# Varying an antibody Fv against Arabidopsis cryptochrome-1

The target was the photolyase/cryptochrome alpha/beta domain of *Arabidopsis thaliana* cryptochrome-1.

Target sequence (residues named without a prefix): GCSIVWFRRDLRVEDNPALAAAVRAGPVIALFVWAPEEEGHYHPGRVSRWWLKNSLAQLDSSLRSLGTCLITKRSTDSVASLLDVVKSTGASQIFFNHLYDPLSLVRDHRAKDVLTAQGIAVRSFNADLL

Starting Fv (heavy chain H: and light chain L:, each numbered sequentially): VH: QVQLQESGPGLVKPSETLSLTCTVSGFSDENYRFHWVRQAPGKGLEWLGVIDFEGDPSYNTPFTSRLTISVDTSKNQFSLKLSSVTAADTAVYYCARIRLFAIDHWGQGTLVTVSS VL: EIVLTQSPDFQSVTPKEKVTITCRASQSILSLLHWYQQKPDQSPKLLIKHADTLESGIPSRFSGSGSGTDFTLTINSLEAEDAATYYCQQNYSRRQTFGQGTKLEIK

Predicted complex (target, then binder):
């Protein structure tokens, strides 16, 4: 089956453990969910959004040279977006690189709980994000 | 093709421990999660808990003090032990598998009667 | 705990009738609501997963809809073999729950 790679902050193809593992497992669906409302009371500013847009375009270009592309979704709930992609693609695995800030930990814990309850494998990787 | 079969004694005395085994045949896929669900006669379905092949269980809250779910991967077996049973624990017990959102395979079920 | 409340509890129906069964969740469960059919002395059988996705091998007269808290199972033209008890089930939360069931009988 195919796997989802859930890109968050590690928007690159090089030195990306989750992407590498997913490619070894089979076809890859690359997904980024734009969900600024999940950032609590503060949304990213204009400069931050500009860097994000450029990073996503560069990531998409890199993925296309590898034979795939980046799917971008706007959502108020990242977990709901992941479930929608699973429903439409039949993907049985989700891969992502671990994040360490409190908000990401809560969201990722919820994602793992909800998705594994659906019989979908969730794998996180300890990436060196310095 | 996946098959799930429950086995164990059909009669258990009050205050004793109910023990059941679910045998999985037709494949071995460590990515699936296996569940126990029960149904008292004439009543609805009640989820008891889940375990994966790595042996990490989760239990329905009312049962956390009495329920143990375990796995023996060498035998492809999942077990349920429910301690201190009463007549309220009389039910058909099912093992079940969830894949891609929902329970796609159910065992045949086994009736356990709790009676003196 | 997420409580699922089905309506009706029981319905006597005529073949060819359109039948609607509802399931209401006590909080949002996204679309993680699944429907099962259970005939007497049989294990439940999956009909619809993820609110509206028909399981392979299930007749097209069955359909599902809804999201959030309100969900519906529809049988567009009831057949005699559809007399059964129907359950909704959520697995959004760690503690999974079933609705109380809806029994359909043929007049």

All structures and binding outcomes described here were predicted computationally rather than measured.

## 1. H:D29H

H:Asp29, in CDR-H1, had no lasting contact with the target. Here is what histidine did in its place: it left predicted affinity about unchanged. H:His29 did not engage the target either, which probably explains the indifference. The starting design remained the baseline.

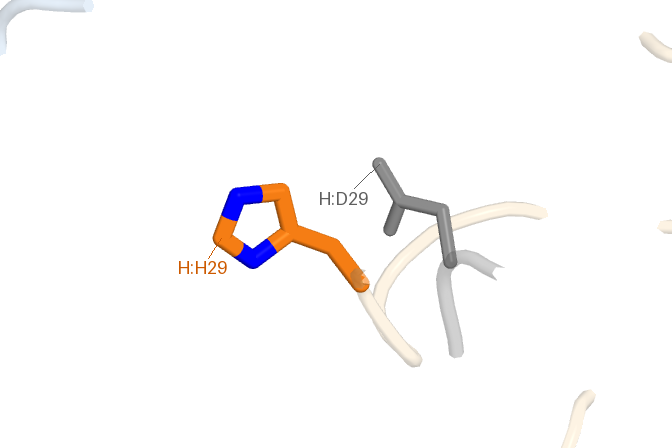
H:D29H, with the old side chain gray and the new one orange; target residues, otherwise blue, are too distant to appear. Dashes in these pictures mark polar contacts in a single prediction; the text goes by what most predictions agree on, which may be fewer bonds.

## 2. H:S28I/H:Y32D

Neither H:Ser28 nor H:Tyr32 touched the target consistently. With this pair of mutations, predicted binding got slightly better. The replacements made no steady contacts, but neighboring H:Asn31 gained hydrogen bonds to the backbone of Ser92 and Gly119, suggesting an indirect effect on loop shape. L:Asn91 lost its bond to Ala117. Both mutations entered the baseline.

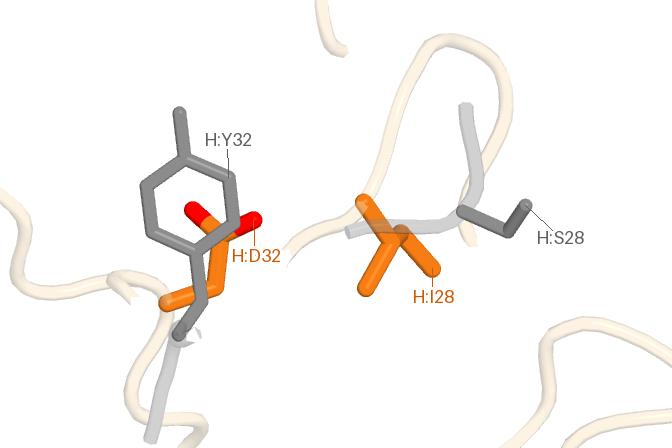
H:S28I/H:Y32D, with no target residue near enough to draw.

## 3. L:S31D

L:Ser31, in CDR-L1, had no regular partner on the target. Aspartate made modelled binding no different. It placed a negative charge near Asp84, but any repulsion was apparently mild. The baseline kept serine.

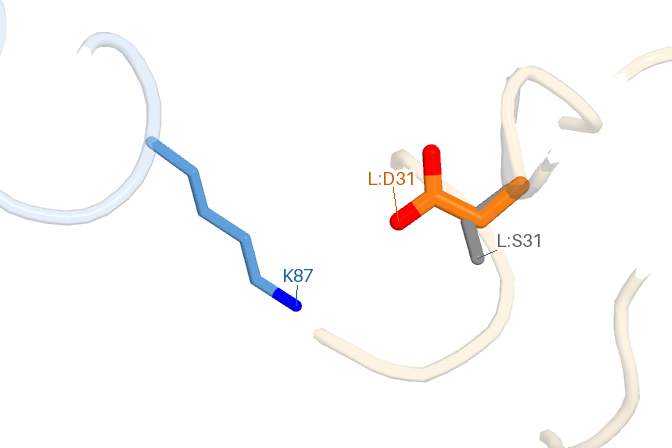
L:S31D, shown with target Lys87.

## 4. L:N91Q

L:Asn91, in CDR-L3, hydrogen-bonded to Gln118 through both backbone and side chain. In the prediction, the glutamine variant looked like a far worse binder than the baseline and was dropped.

L:Gln91 kept those bonds and added one to the Ala117 backbone, so its own contacts did not explain the decline. Elsewhere, H:Ile98 left Gln118, and H:Phe101 traded Lys87 for Leu83 and Ile120. The extra methylene may have disturbed the surrounding fit.

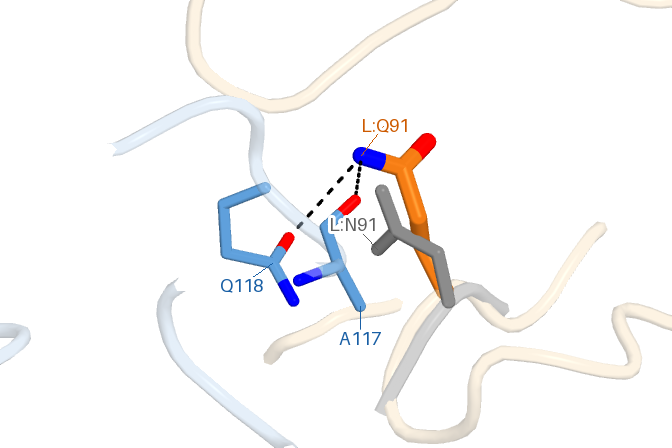
L:N91Q beside target Ala117 and Gln118.

## 5. L:H50S/L:T53D

In CDR-L2, L:His50 rested against Lys87, while L:Thr53 only grazed it. The predicted consequence of mutating both was preserved binding. L:Ser50 stayed against Lys87 and added a backbone hydrogen bond to it. L:Asp53 formed no salt bridge, perhaps lying too far out for its charge to help. Neither mutation was kept.

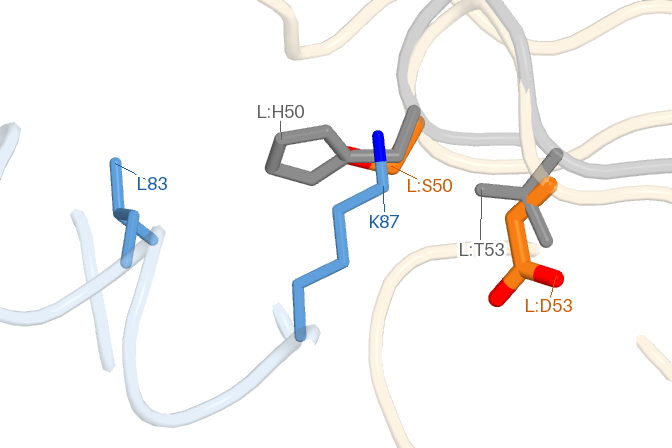
L:H50S/L:T53D with target Leu83 and Lys87.

## 6. H:E30P/L:N91Q

Proline replaced H:Glu30, which brushed Gln93 and Ala121, and glutamine replaced L:Asn91, a partner of Gln118. If tested, this variant would be expected to come out far behind the baseline.

H:Pro30 had no stable contact, and H:Asn31 and H:Arg33 lost their bonds to the target backbone. L:Gln91 lay against Ala117 and Gln118. Proline may have constrained CDR-H1, but L:N91Q alone had already caused a large drop. The baseline stood.

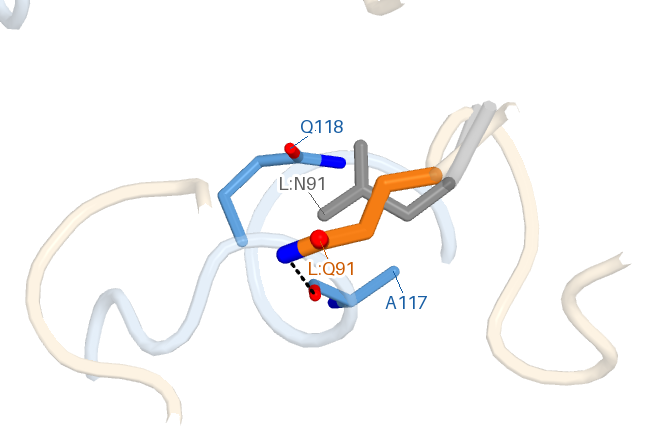
The L:N91Q site with target Ala117 and Gln118.

## 7. L:H34T/L:D52W/L:Y92L

L:His34 scarcely reached Gln118, L:Asp52 formed a salt bridge with Lys87, and L:Tyr92 hydrogen-bonded to Arg110 while leaning on Val114. Together, these mutations lowered predicted affinity sharply and were discarded.

The Fv could not be placed reliably, so no new contacts could be assigned. Removing the acidic group and the tyrosine hydroxyl plausibly hurt, though no single mutation could be blamed.

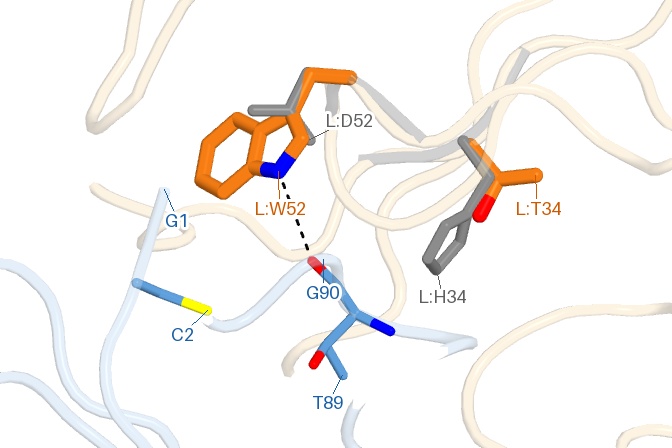
L:D52W and L:H34T with target Gly1, Cys2, Thr89 and Gly90, the old binder overlaid on the new pose.

## 8. H:F101Y/L:Q96S

H:Phe101, in CDR-H3, nestled against Val86, Lys87 and Gln118, sharing a backbone-to-backbone hydrogen bond with the last. L:Gln96 just skimmed Ala117. With both mutated, computed binding stayed about where it was.

H:Tyr101 bonded to the backbone of Val86 and Lys87 but left Gln118, and L:Ser96 found no partner. H:Ile98, H:Leu100 and L:Asn91 also lost interactions with Gln118, so gains and losses may have cancelled. The baseline was unchanged.

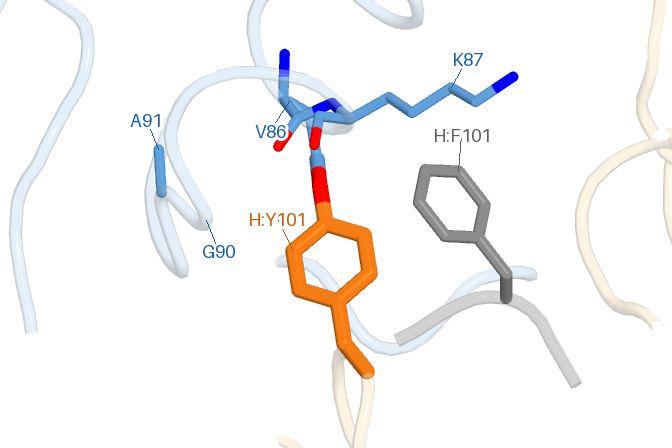
H:F101Y with target Val86, Lys87, Gly90 and Ala91, the old binder overlaid on the new pose.

## 9. H:E30K/L:S31D/L:N91Q

H:Glu30 lightly touched Gln93 and Ala121, L:Ser31 had no steady partner, and L:Asn91 bonded to Gln118. Mutating all three made predicted binding weaker.

H:Lys30 hydrogen-bonded to Gln93 but sat near the like-charged Arg123, as L:Asp31 did near Asp84. L:Gln91 again reached the Ala117 backbone, while H:Asn31 and H:Arg33 lost their bonds to the target backbone. The contacts did not explain why the drop was smaller than with L:N91Q alone. Nothing was carried forward.

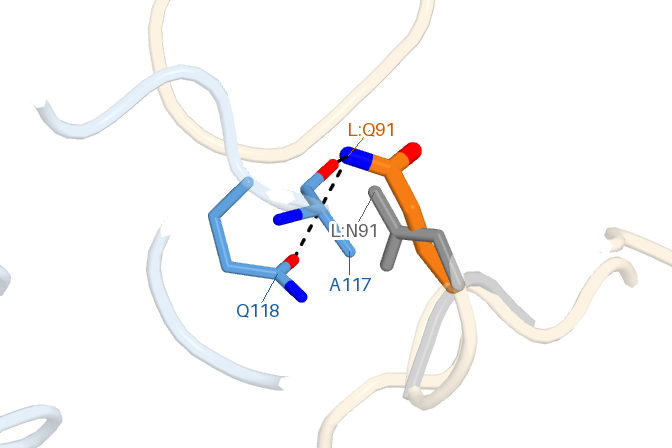
L:N91Q, drawn with target Ala117 and Gln118.

## 10. H:D29H/H:I98Q/H:F101Y

H:Asp29 lacked a steady contact, H:Ile98 lay against Gln118, and H:Phe101 touched Val86, Lys87 and Gln118. As modelled, this variant looked like a better binder than the baseline, and replaced it.

H:Gln98 hydrogen-bonded to the backbone of Ala117 and Gln118, at the end of a helix. Such ends often expose carbonyls that an amide can satisfy and isoleucine cannot. H:Tyr101 bonded to the Lys87 backbone while holding Gln118, and H:His29 remained unengaged. The gain belonged to the three mutations as a set.

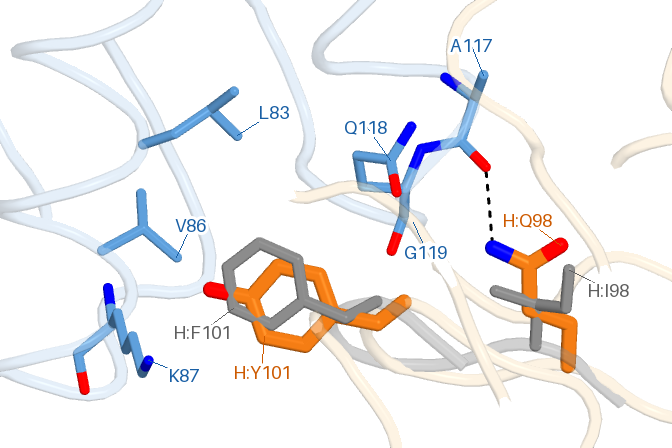
H:I98Q and H:F101Y among target Leu83, Val86, Lys87, Ala117, Gln118 and Gly119.

## 11. H:Y101F/L:N91Q

In the new baseline, H:Tyr101 bonded to the backbone of Lys87 and Gln118, while L:Asn91 bonded to Ala117 and Gln118. The computed consequence of this pair of mutations was preserved binding.

H:Phe101 gave up the Lys87 bond and settled against Val86 and Lys87. L:Gln91 lacked the side-chain bond to Gln118. Given the earlier cost of L:N91Q, opposing effects seemed possible. The baseline stayed as it was.

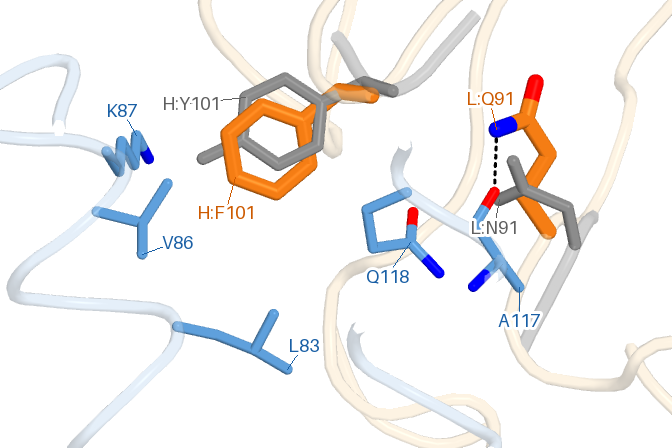
H:Y101F/L:N91Q with target Leu83, Val86, Lys87, Ala117 and Gln118.

## 12. H:Y101F

This mutation removed only the hydroxyl of H:Tyr101, which had bonded to the Lys87 backbone. If tested, the variant would be expected to come out ahead of the baseline, so it became the new one.

H:Phe101 pressed against Val86, Lys87 and Gln118 and kept its backbone bond, while H:Leu100 gained contact with Gly90. A nonpolar ring probably suited valine and the hydrocarbon stretch of lysine better; accompanying mutations may have masked this in variants 8 and 10. Variant 11 differed only by L:N91Q, which evidently erased the benefit.

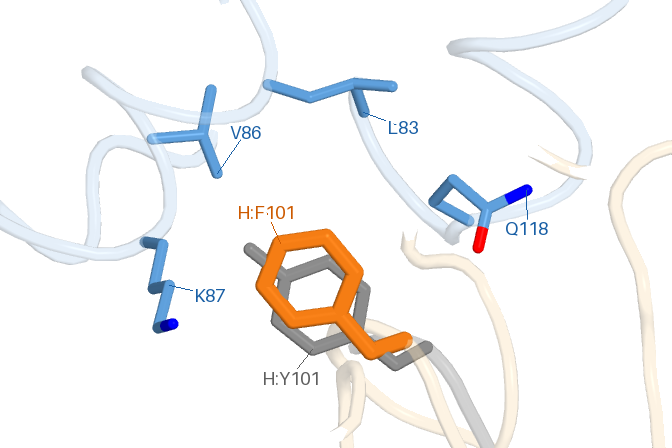
H:Y101F beside target Leu83, Val86, Lys87 and Gln118.

## 13. L:H50Q

L:His50 lay alongside Lys87. With glutamine there, predicted binding stayed roughly where it was. L:Gln50 kept that contact, as serine had, suggesting a tolerant position. Elsewhere, H:Glu30 gained a salt bridge to Arg123, while H:Asn31 lost its Ser92 bond and H:Phe101 left Lys87. The baseline retained histidine.

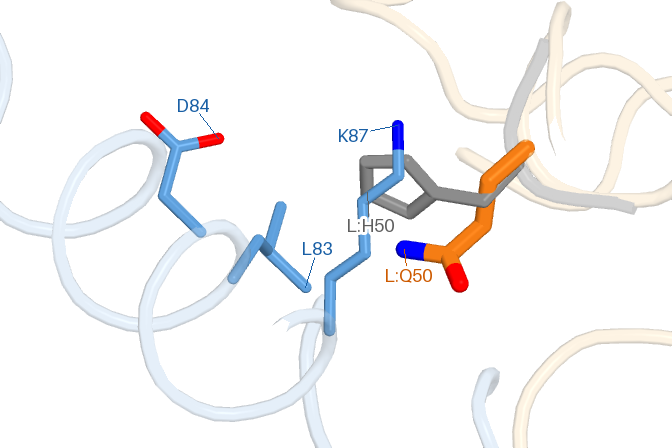
L:H50Q with target Leu83, Asp84 and Lys87.

## 14. H:Q98V/L:H50D/L:N91H

H:Gln98 bonded to the backbone of Ala117 and Gln118, L:His50 touched Lys87, and L:Asn91 bonded to Gln118. Replacing all three made predicted binding far weaker, and the baseline stood.

H:Val98 lost steady contact with the target, although L:Asp50 gained a salt bridge to Lys87 and L:His91 still bonded to Gln118. Losing the amide at H:98 and adding bulk at L:91 were both plausible causes, which this variant could not separate.

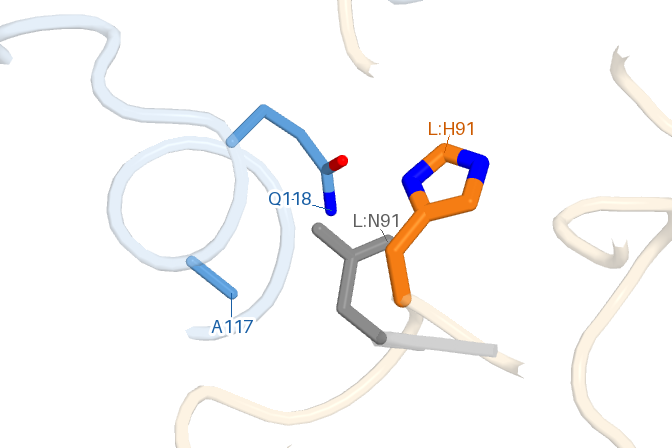
L:N91H next to target Ala117 and Gln118.

## What the predictions favor

Variant 12 was the best overall, with far stronger predicted binding than the start. It carried H:S28I/H:D29H/H:Y32D/H:I98Q.

Final Fv: VH: QVQLQESGPGLVKPSETLSLTCTVSGFIHENDRFHWVRQAPGKGLEWLGVIDFEGDPSYNTPFTSRLTISVDTSKNQFSLKLSSVTAADTAVYYCARQRLFAIDHWGQGTLVTVSS VL: EIVLTQSPDFQSVTPKEKVTITCRASQSILSLLHWYQQKPDQSPKLLIKHADTLESGIPSRFSGSGSGTDFTLTINSLEAEDAATYYCQQNYSRRQTFGQGTKLEIK

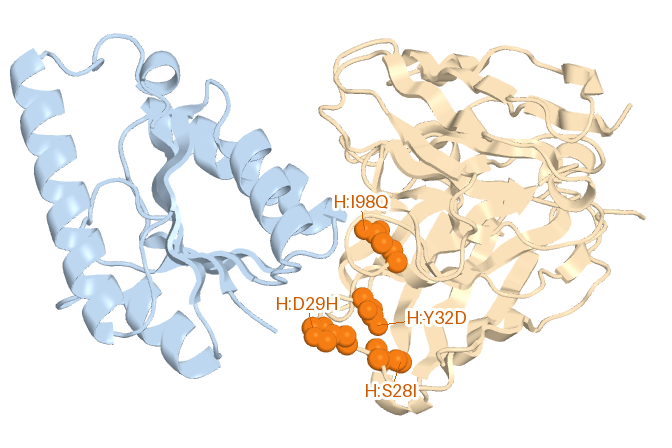
The whole final complex, with the target pale blue, the binder pale orange and side chains that differ from the start as orange spheres.

The predictions favor a binder built around the helix end at Ala117 and Gln118, with glutamine at H:98 to bond to the backbone, although H:I98Q was never tried alone. They prefer compact asparagine at L:91, and phenylalanine over tyrosine at H:101, facing Val86, Lys87 and Gln118.

Around this center, H:Leu100, L:Leu30 and L:Leu32 supplied nonpolar contacts, while H:Asn31 and H:Arg33 bonded to the target backbone. An acid at L:52 for Lys87 and tyrosine at L:92 for Arg110 and Val114 appear worth keeping, though they were only changed together. H:29, L:31 and L:50 seem more forgiving.

The predictions argue against larger side chains at L:91, and against trading a close fit around Gln118 for an extra hydrogen bond or salt bridge.